# A nanobody against uroporphyrin-III C-methyltransferase

An aspartate on a helix of uroporphyrin-III C-methyltransferase kept unusual company. In the starting complex, this charged residue lay against aromatic rings of the bound nanobody and close to another aspartate, within a site that mixed hydrophobic surface with charges of both signs.

Target sequence: MTVRCVKVHDLLHGDAGAGGASVLVDRLWPRGVKKEDLPHDEWLKDVAPSPELRTWFDHDAEKFGEFAKRYRQELDEGNDDVEKLERLAENGDVTLLYAAKDREINHAVVLADWLEKK

Starting nanobody: EVQLVESGGGLVQPGGSLRLSCAASGFTFENFFMSWVRQAPGKGLEWIGRIDLDGDANYNPSLESLVTISRDNSKNTLYLQMNSLRAEDTATYYCARGYIQYDVTYGRSDGSVWGQGTTVTVSS

In silico complex, binder last:
């Protein structure tokens, strides 16, 4: 299995493609994007960081280390969406779609790393 | 200013070993994934692997038996240990800040921080 992270705007502008099962992993639908315009197989919003963790992190690069530790703990606890995502990854390649501006510091890269190490 | 500086490259005989270093400055090193990538002469970029914030690494499956990535957060330094080197391992080796994916070309042109590279030549 191969796990990729692709920014929604890069997919929509043709700057990147999605392979395998494409899964939106944001809790909220990307702002300014119509549902019919975003090709995706699943929207698994409960794989995203909890609202409390997201608010605390606030995309602060200096908090990313601690954010990653806390987010992995949430993923380890699991939920129905996390289990579904794990099954998709076991059965083939997965593309994680995310809206965050920063391609290096976001929850999707933490999630991808977590999936690959299971 | 954010900088990555690779060192440790050079000429090595087939079957030999090398350890490459990447000195990081200008950012909080321990808060980032770090990655290694290489480019053989006349070839595209090839992902070697990445290492997470806690020192756990993921590798390109084709290279996994030949390489070990490690980091020392107290020294802001990333390492690549290479063993049993072959002529096809001749390349320029780059360290890069962040989560570099198997498709190395995605995201490279926008905000990526890469070193200038260090050249490894494996030859008799």
């Amino acid at each position: 299995m191969t796990v990729r992270c692709v920014k929604v705007h890069d997919l929509l502008h043709g700057d990147a493609g999605a392979g395998g099962a494409s899964v939106l992993v944001d809790r909220l639908w990307p702002r300014g994007v119509k549902k019919e315009d975003l090709p995706h197989d699943e929207w698994l919003k409960d794989v995203a960081p909890s609202p409390e963790l997201r608010t605390w992190f606030d995309h602060d690069a200096e908090k990313f280390g601690e954010f990653a530790k806390r987010y992995r703990q949430e993923l380890d606890e699991g939920n129905d969406d996390v289990e579904k995502l794990e099954r998709l990854a076991e059965n083939g390649d997965v593309t994680l779609l995310y809206a965050a501006k920063d391609r290096e510091i976001n929850h999707a890269v933490v999630l991808a790393d977590w999936l690959e190490k299971k | 200013e954010v900088q990555l500086v690779e060192s440790g490259g050079g000429l090595v005989q087939p079957g030999g070993s090398l350890r490459l270093s990447c000195a990081a400055s200008g950012f909080t090193f321990e808060n980032f994934f770090m990655s290694w990538v290489r480019q053989a002469p006349g070839k595209g970029l090839e992902w070697i692997g990445r290492i997470d914030l806690d020192g756990d690494a993921n590798y390109n499956p084709s290279l996994e038996s030949l390489v070990t990535i490690s980091r020392d957060n107290s020294k802001n330094t990333l390492y690549l240990q290479m063993n049993s080197l072959r002529a096809e391992d001749t390349a320029t080796y780059y360290c890069a800040r962040g989560y570099i994916q198997y498709d190395v070309t995605y995201g490279r042109s926008d905000g990526s921080v890469w070193g200038q590279g260090t050249t490894v030549t494996v030859s008799s």

The structures and all effects on binding were computed rather than measured, and are best read as plausible estimates. Residues are numbered sequentially along each chain, without an antibody scheme, which makes the target's aspartate D113. Each mutant was made from, and compared with, the best design so far, called the parent.

## 1. F33Y

The binder's F33, in CDR1, rested against target F64 and D113 and was changed to tyrosine. Predicted affinity rose, and the mutant became the parent.

Y33 kept those neighbours, reached target V109 and formed a hydrogen bond to D113. Elsewhere, binder D54 gained a salt bridge to target R72, and binder N58 a hydrogen bond to target E116. A hydroxyl suits a nearby carboxylate, but the benefit may equally have come from these surrounding adjustments.

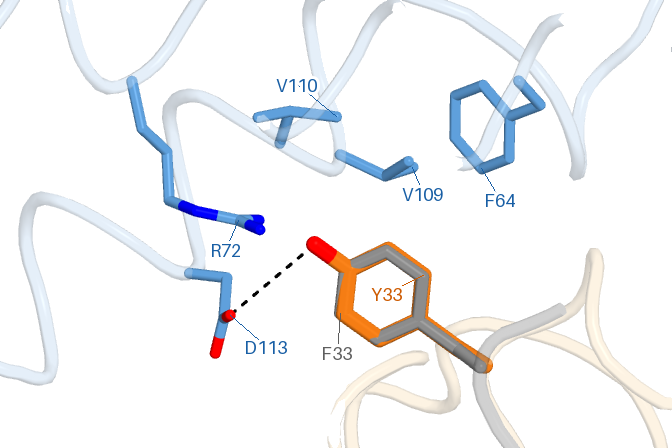
F33Y is shown with the old side chain gray, the new one orange, and target F64, R72, V109, V110 and D113 blue. Dashes in these pictures mark polar contacts in a single prediction; the description keeps to bonds found in a majority of the models.

## 2. T28N

Asparagine replaced the binder's T28, a CDR1 residue hydrogen-bonded to target E62. Predicted affinity held about level, so the parent was kept. N28 made the same bond, suggesting that either small polar side chain could serve.

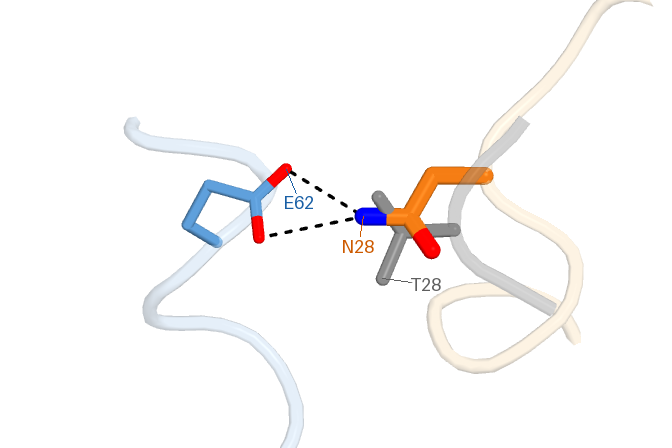
T28N is shown beside target E62.

## 3. Y99F

In CDR3, binder Y99 lay across target V109, A112 and D113 and formed a hydrogen bond to E116. The change to phenylalanine removed its hydroxyl. Predicted affinity rose, and F99 was carried forward.

The ring kept its place on the helix without the bond to E116. Hydrophobic contact was probably what mattered, and the hydrogen bond may not have repaid the cost of taking the hydroxyl out of water.

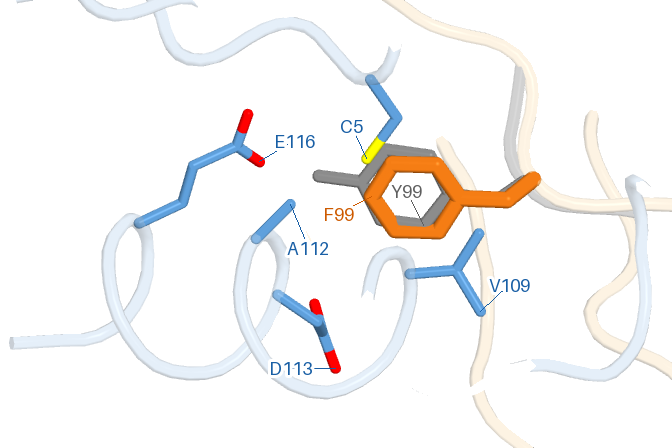
Y99F is shown with target C5, V109, A112, D113 and E116.

## 4. G98A and Y106R

This mutant combined two CDR3 changes. Alanine replaced G98, which grazed target E104, and arginine replaced Y106, which touched target A16 and formed a hydrogen bond to D10. Predicted affinity fell sharply, and neither change was kept.

A98 still only grazed E104, while R106 left the tyrosine's partners for a salt bridge with that glutamate. The hydrogen bond from binder Y33 to target D113 was among the contacts lost. Losing the tyrosine's contacts or the glycine's flexibility could have shifted the loop, but the two effects could not be separated.

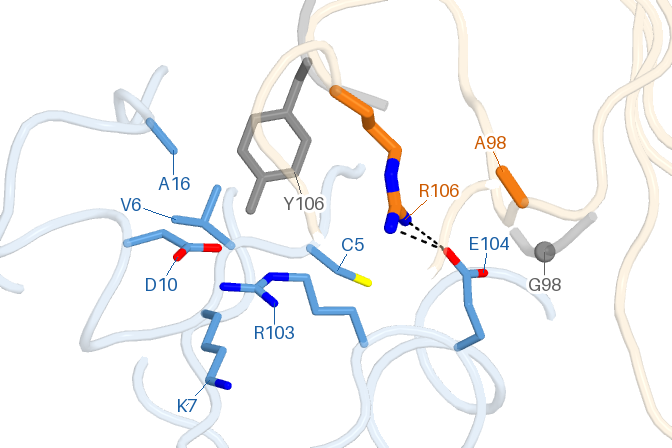
G98A and Y106R are shown with target residues including D10, A16 and E104.

## 5. D52E and F99Y

Binder D52, in CDR2, formed salt bridges with target R72 and K117 while lying near the like charge of D113. It was lengthened to glutamate, and binder F99, on target V109, A112 and D113, was returned to tyrosine. A steep fall in predicted affinity left the parent in place.

The mutant could not be placed reliably on the target, so its contacts offered no explanation. F99Y undid an earlier gain, and the longer acid may have fitted poorly among the crowded charges.

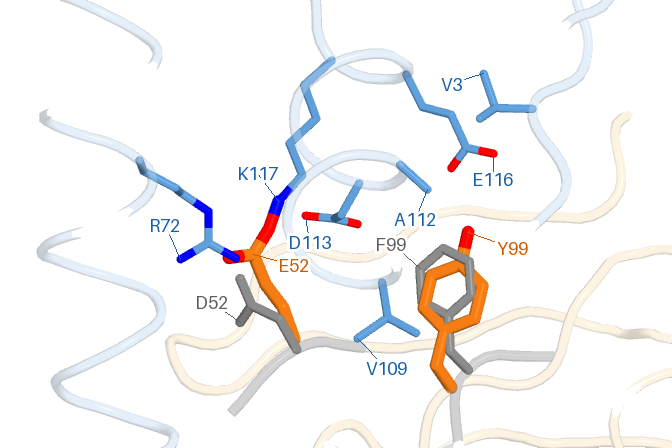
D52E and F99Y are shown with target residues including R72, V109, D113 and K117.

## 6. F32Y

The binder's F32, lying against target E104 and I105, was changed to tyrosine. This raised predicted affinity and gave a new parent. Y32 touched the same loop residues with no new hydrogen bond, so the contacts did not explain the gain. A hydroxyl might simply have suited this partly polar surface.

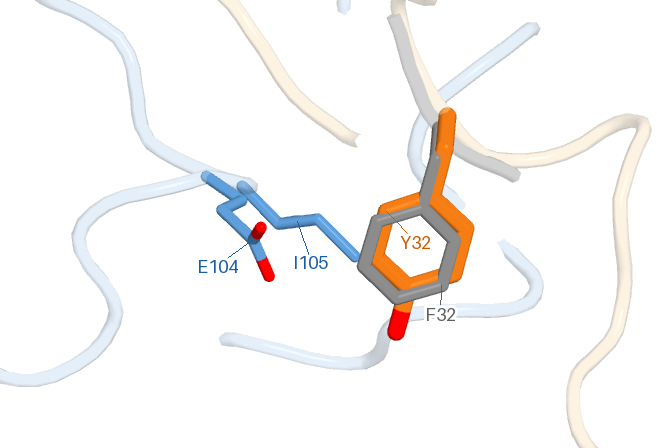
F32Y is shown against target E104 and I105.

## 7. Y33M

Methionine replaced binder Y33, which contacted target F64 and V109 and was hydrogen-bonded to D113. Predicted affinity fell a long way, and the tyrosine stayed.

M33 still reached V109 and D113 but lost both F64 and the hydrogen bond. In CDR3, binder Y106 also lost its bond to the backbone of target K7. A flexible chain was apparently a poor substitute for a broad, rigid ring.

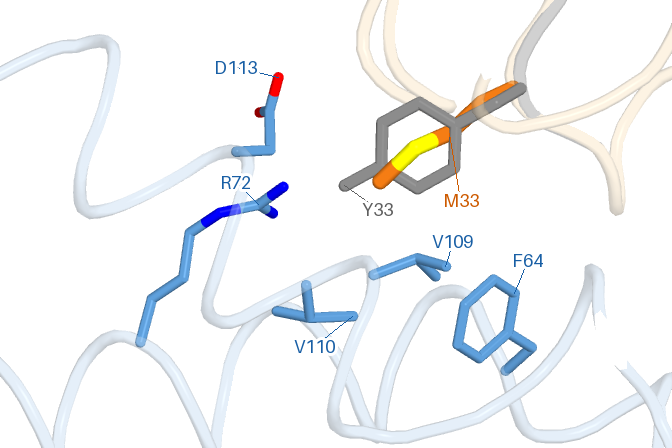
Y33M is shown with target F64, R72, V109, V110 and D113.

## 8. F99K and G107T

Binder F99, seated on target V109, A112 and D113, became lysine, while binder G107, which had no lasting target contact, became threonine. Predicted affinity fell far below that of the parent, which was retained.

K99 lay along the same residues and added a salt bridge to target E116, and T107 remained without a steady partner. Hydrogen bonds from binder N31 to target E62 and from binder N58 to E116 disappeared. The charge probably failed to make up for the ring, although threonine could also have strained the loop.

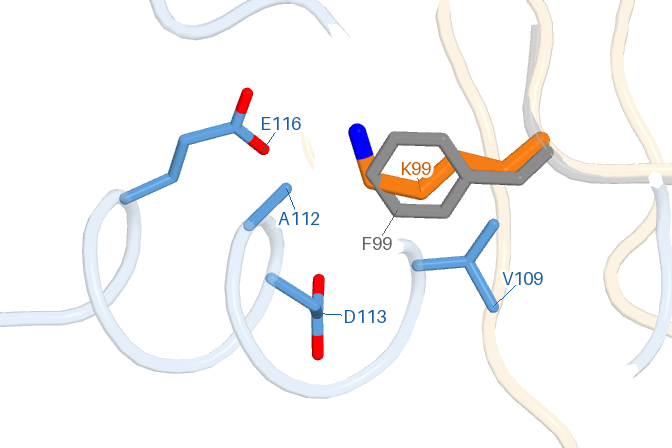
F99K is shown with target V109, A112, D113 and E116.

## 9. D103L

The binder's D103, in CDR3, formed a salt bridge with R4 on a target strand. When it was changed to leucine, predicted affinity fell heavily, and the mutant was set aside.

L103 found no stable contact, and binder Q101 and Y106 lost their hydrogen bonds to the backbone of target C5 and K7, respectively. The salt bridge therefore seemed to help hold this stretch of CDR3 along the strand.

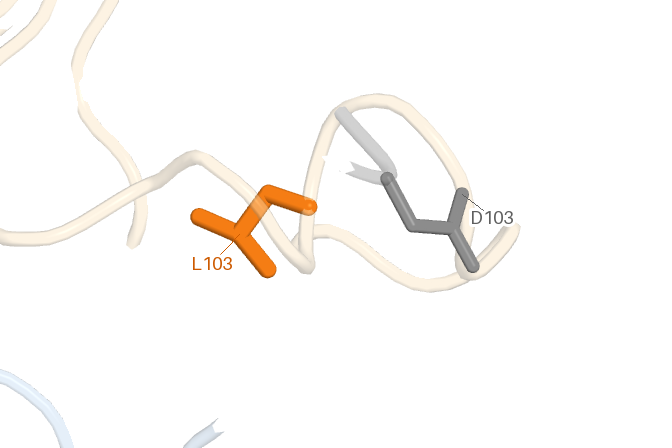
D103L is shown with the old binder laid onto the new pose and no target residue close enough to draw.

## 10. N31Y

Tyrosine replaced binder N31, which formed hydrogen bonds to target E62 and the backbone of A61. Predicted affinity scarcely moved, and N31 was retained. The ring leaned on the same residues without those bonds, perhaps an even trade of polar interactions for surface contact.

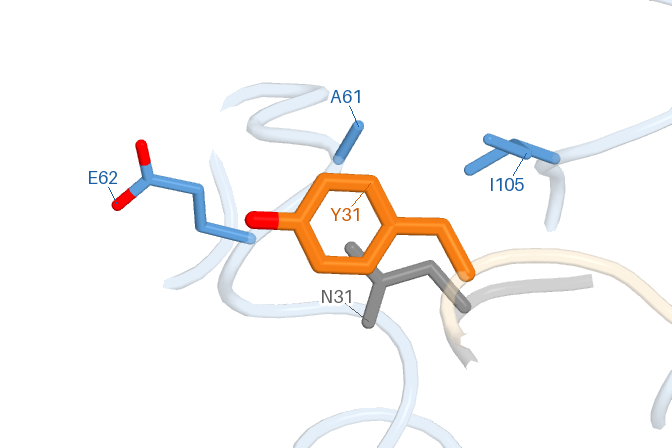
N31Y is shown with target A61, E62 and I105.

## 11. N58L and D110S

Binder N58 in CDR2, hydrogen-bonded to target E116, became leucine. Binder D110 in CDR3, which lay against target R103 in a salt bridge, became serine. Predicted affinity rose, and both changes passed into the parent.

L58 settled against target E116 and K117, whose side chains offer hydrocarbon surface beneath their charged tips. S110 still touched R103 without the charge pairing. Exposed polar bonds compete with water and may have been cheap to give up, but neither change could be credited alone.

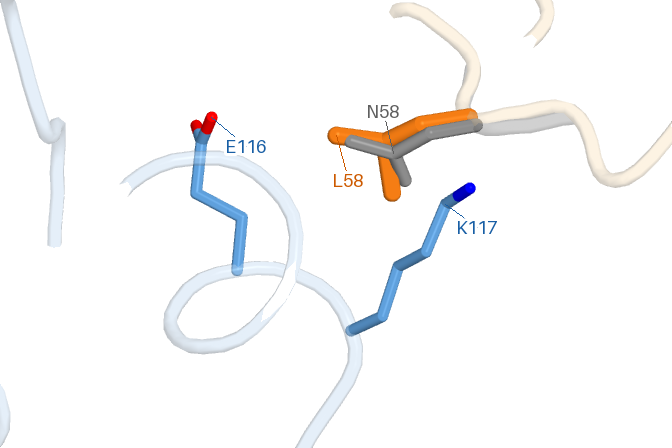
N58L is shown beside target E116 and K117.

## 12. D54E

In CDR2, binder D54 paired with the positive charges of target K69 and R72. Changing it to glutamate left predicted affinity essentially unchanged, and the parent stood. E54 kept both salt bridges and lay against K69. These long, flexible partners could presumably accommodate either acid.

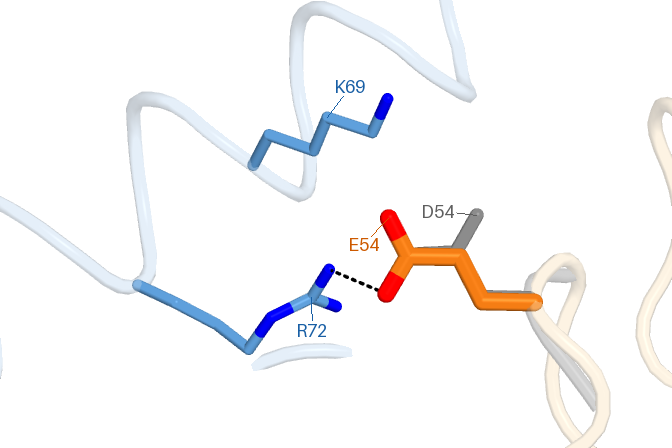
D54E is shown with target K69 and R72.

## 13. Y102F

Binder Y102, a CDR3 residue with no consistent target contact, was changed to phenylalanine. Predicted affinity was much as before, and the change was not adopted. F102 only brushed target T2, suggesting that the hydroxyl had contributed little.

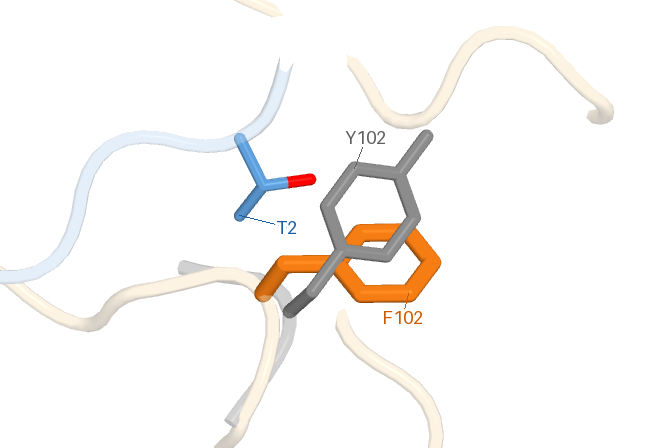
Y102F is shown near target T2.

## 14. Y33F

Binder Y33, in contact with target F64 and V109 and hydrogen-bonded to D113, was returned to phenylalanine. Predicted affinity stayed about the same, so the parent kept its tyrosine.

F33 lost the hydrogen bond but touched all the same residues, including V109, which it had not reached in the starting design. The hydroxyl's earlier advantage thus seemed to depend on the rest of the binder. Together with the methionine mutant, this pointed to the ring as the main requirement.

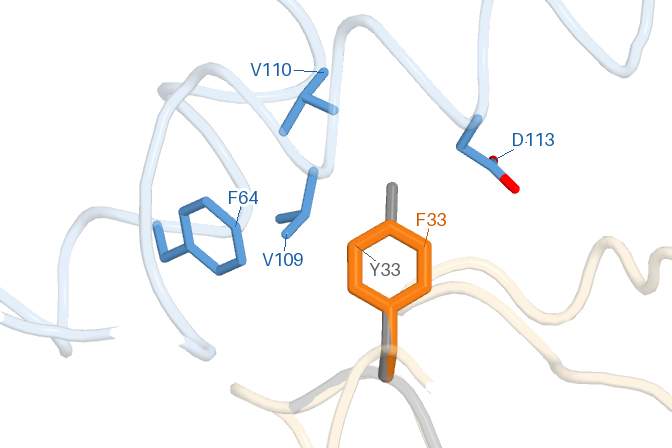
Y33F is shown with target F64, V109, V110 and D113.

## 15. F99N

Asparagine took the place of binder F99 over target V109, A112 and D113. Predicted affinity fell steeply, and F99 was kept.

N99 lost those contacts and only skimmed target E116. The hydrogen bonds from binder N31 to target E62 and from binder Y33 to D113 also went. A small polar side chain probably could not cover the hydrophobic face of the helix.

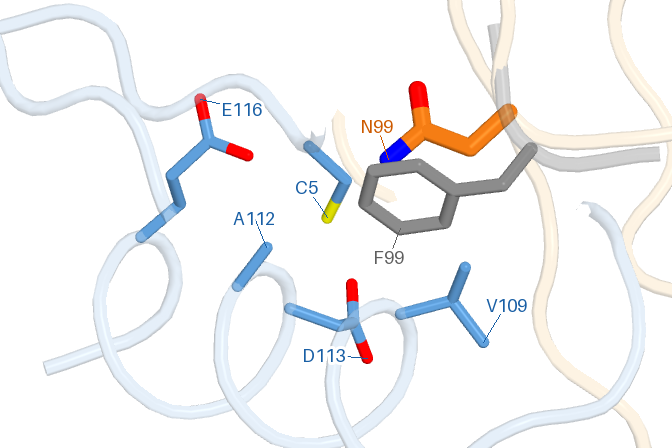
F99N is shown with target C5, V109, A112, D113 and E116.

## The final design

The best design was mutant 11, which carried F32Y, F33Y, N58L, Y99F and D110S. Its predicted affinity was far above that of the starting nanobody, and its interface was modelled with confidence.

Final nanobody: EVQLVESGGGLVQPGGSLRLSCAASGFTFENYYMSWVRQAPGKGLEWIGRIDLDGDALYNPSLESLVTISRDNSKNTLYLQMNSLRAEDTATYYCARGFIQYDVTYGRSSGSVWGQGTTVTVSS

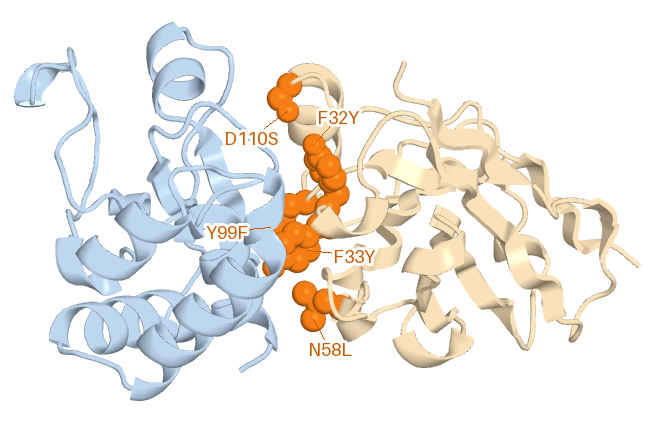
The final complex is shown with the target pale blue, the binder pale orange and the side chains that differ from the start as orange spheres.

## What the predictions favored

The predictions favored aromatic rings at binder positions 33 and 99, covering target F64, V109 and A112 around D113. Position 33 ultimately accepted tyrosine or phenylalanine, while position 99 did best with phenylalanine. Tyrosine was preferred at 32, and L58 and S110 were favored as a pair.

Around this core, the favored binder set acids against the target's basic residues: D103 at R4, D52 at K117, and either acid at position 54 beside K69 and R72. It also kept Y106 against target K7 and D10, although binder positions 52 and 106 were never changed alone. Positions 28, 31 and 102 tolerated the changes tried.

The predictions argued against replacing the core rings with flexible or polar side chains, and against exchanging the acid at 103 for a hydrophobic residue. New salt bridges did not rescue the mutants that gave up a ring at 99 or 106.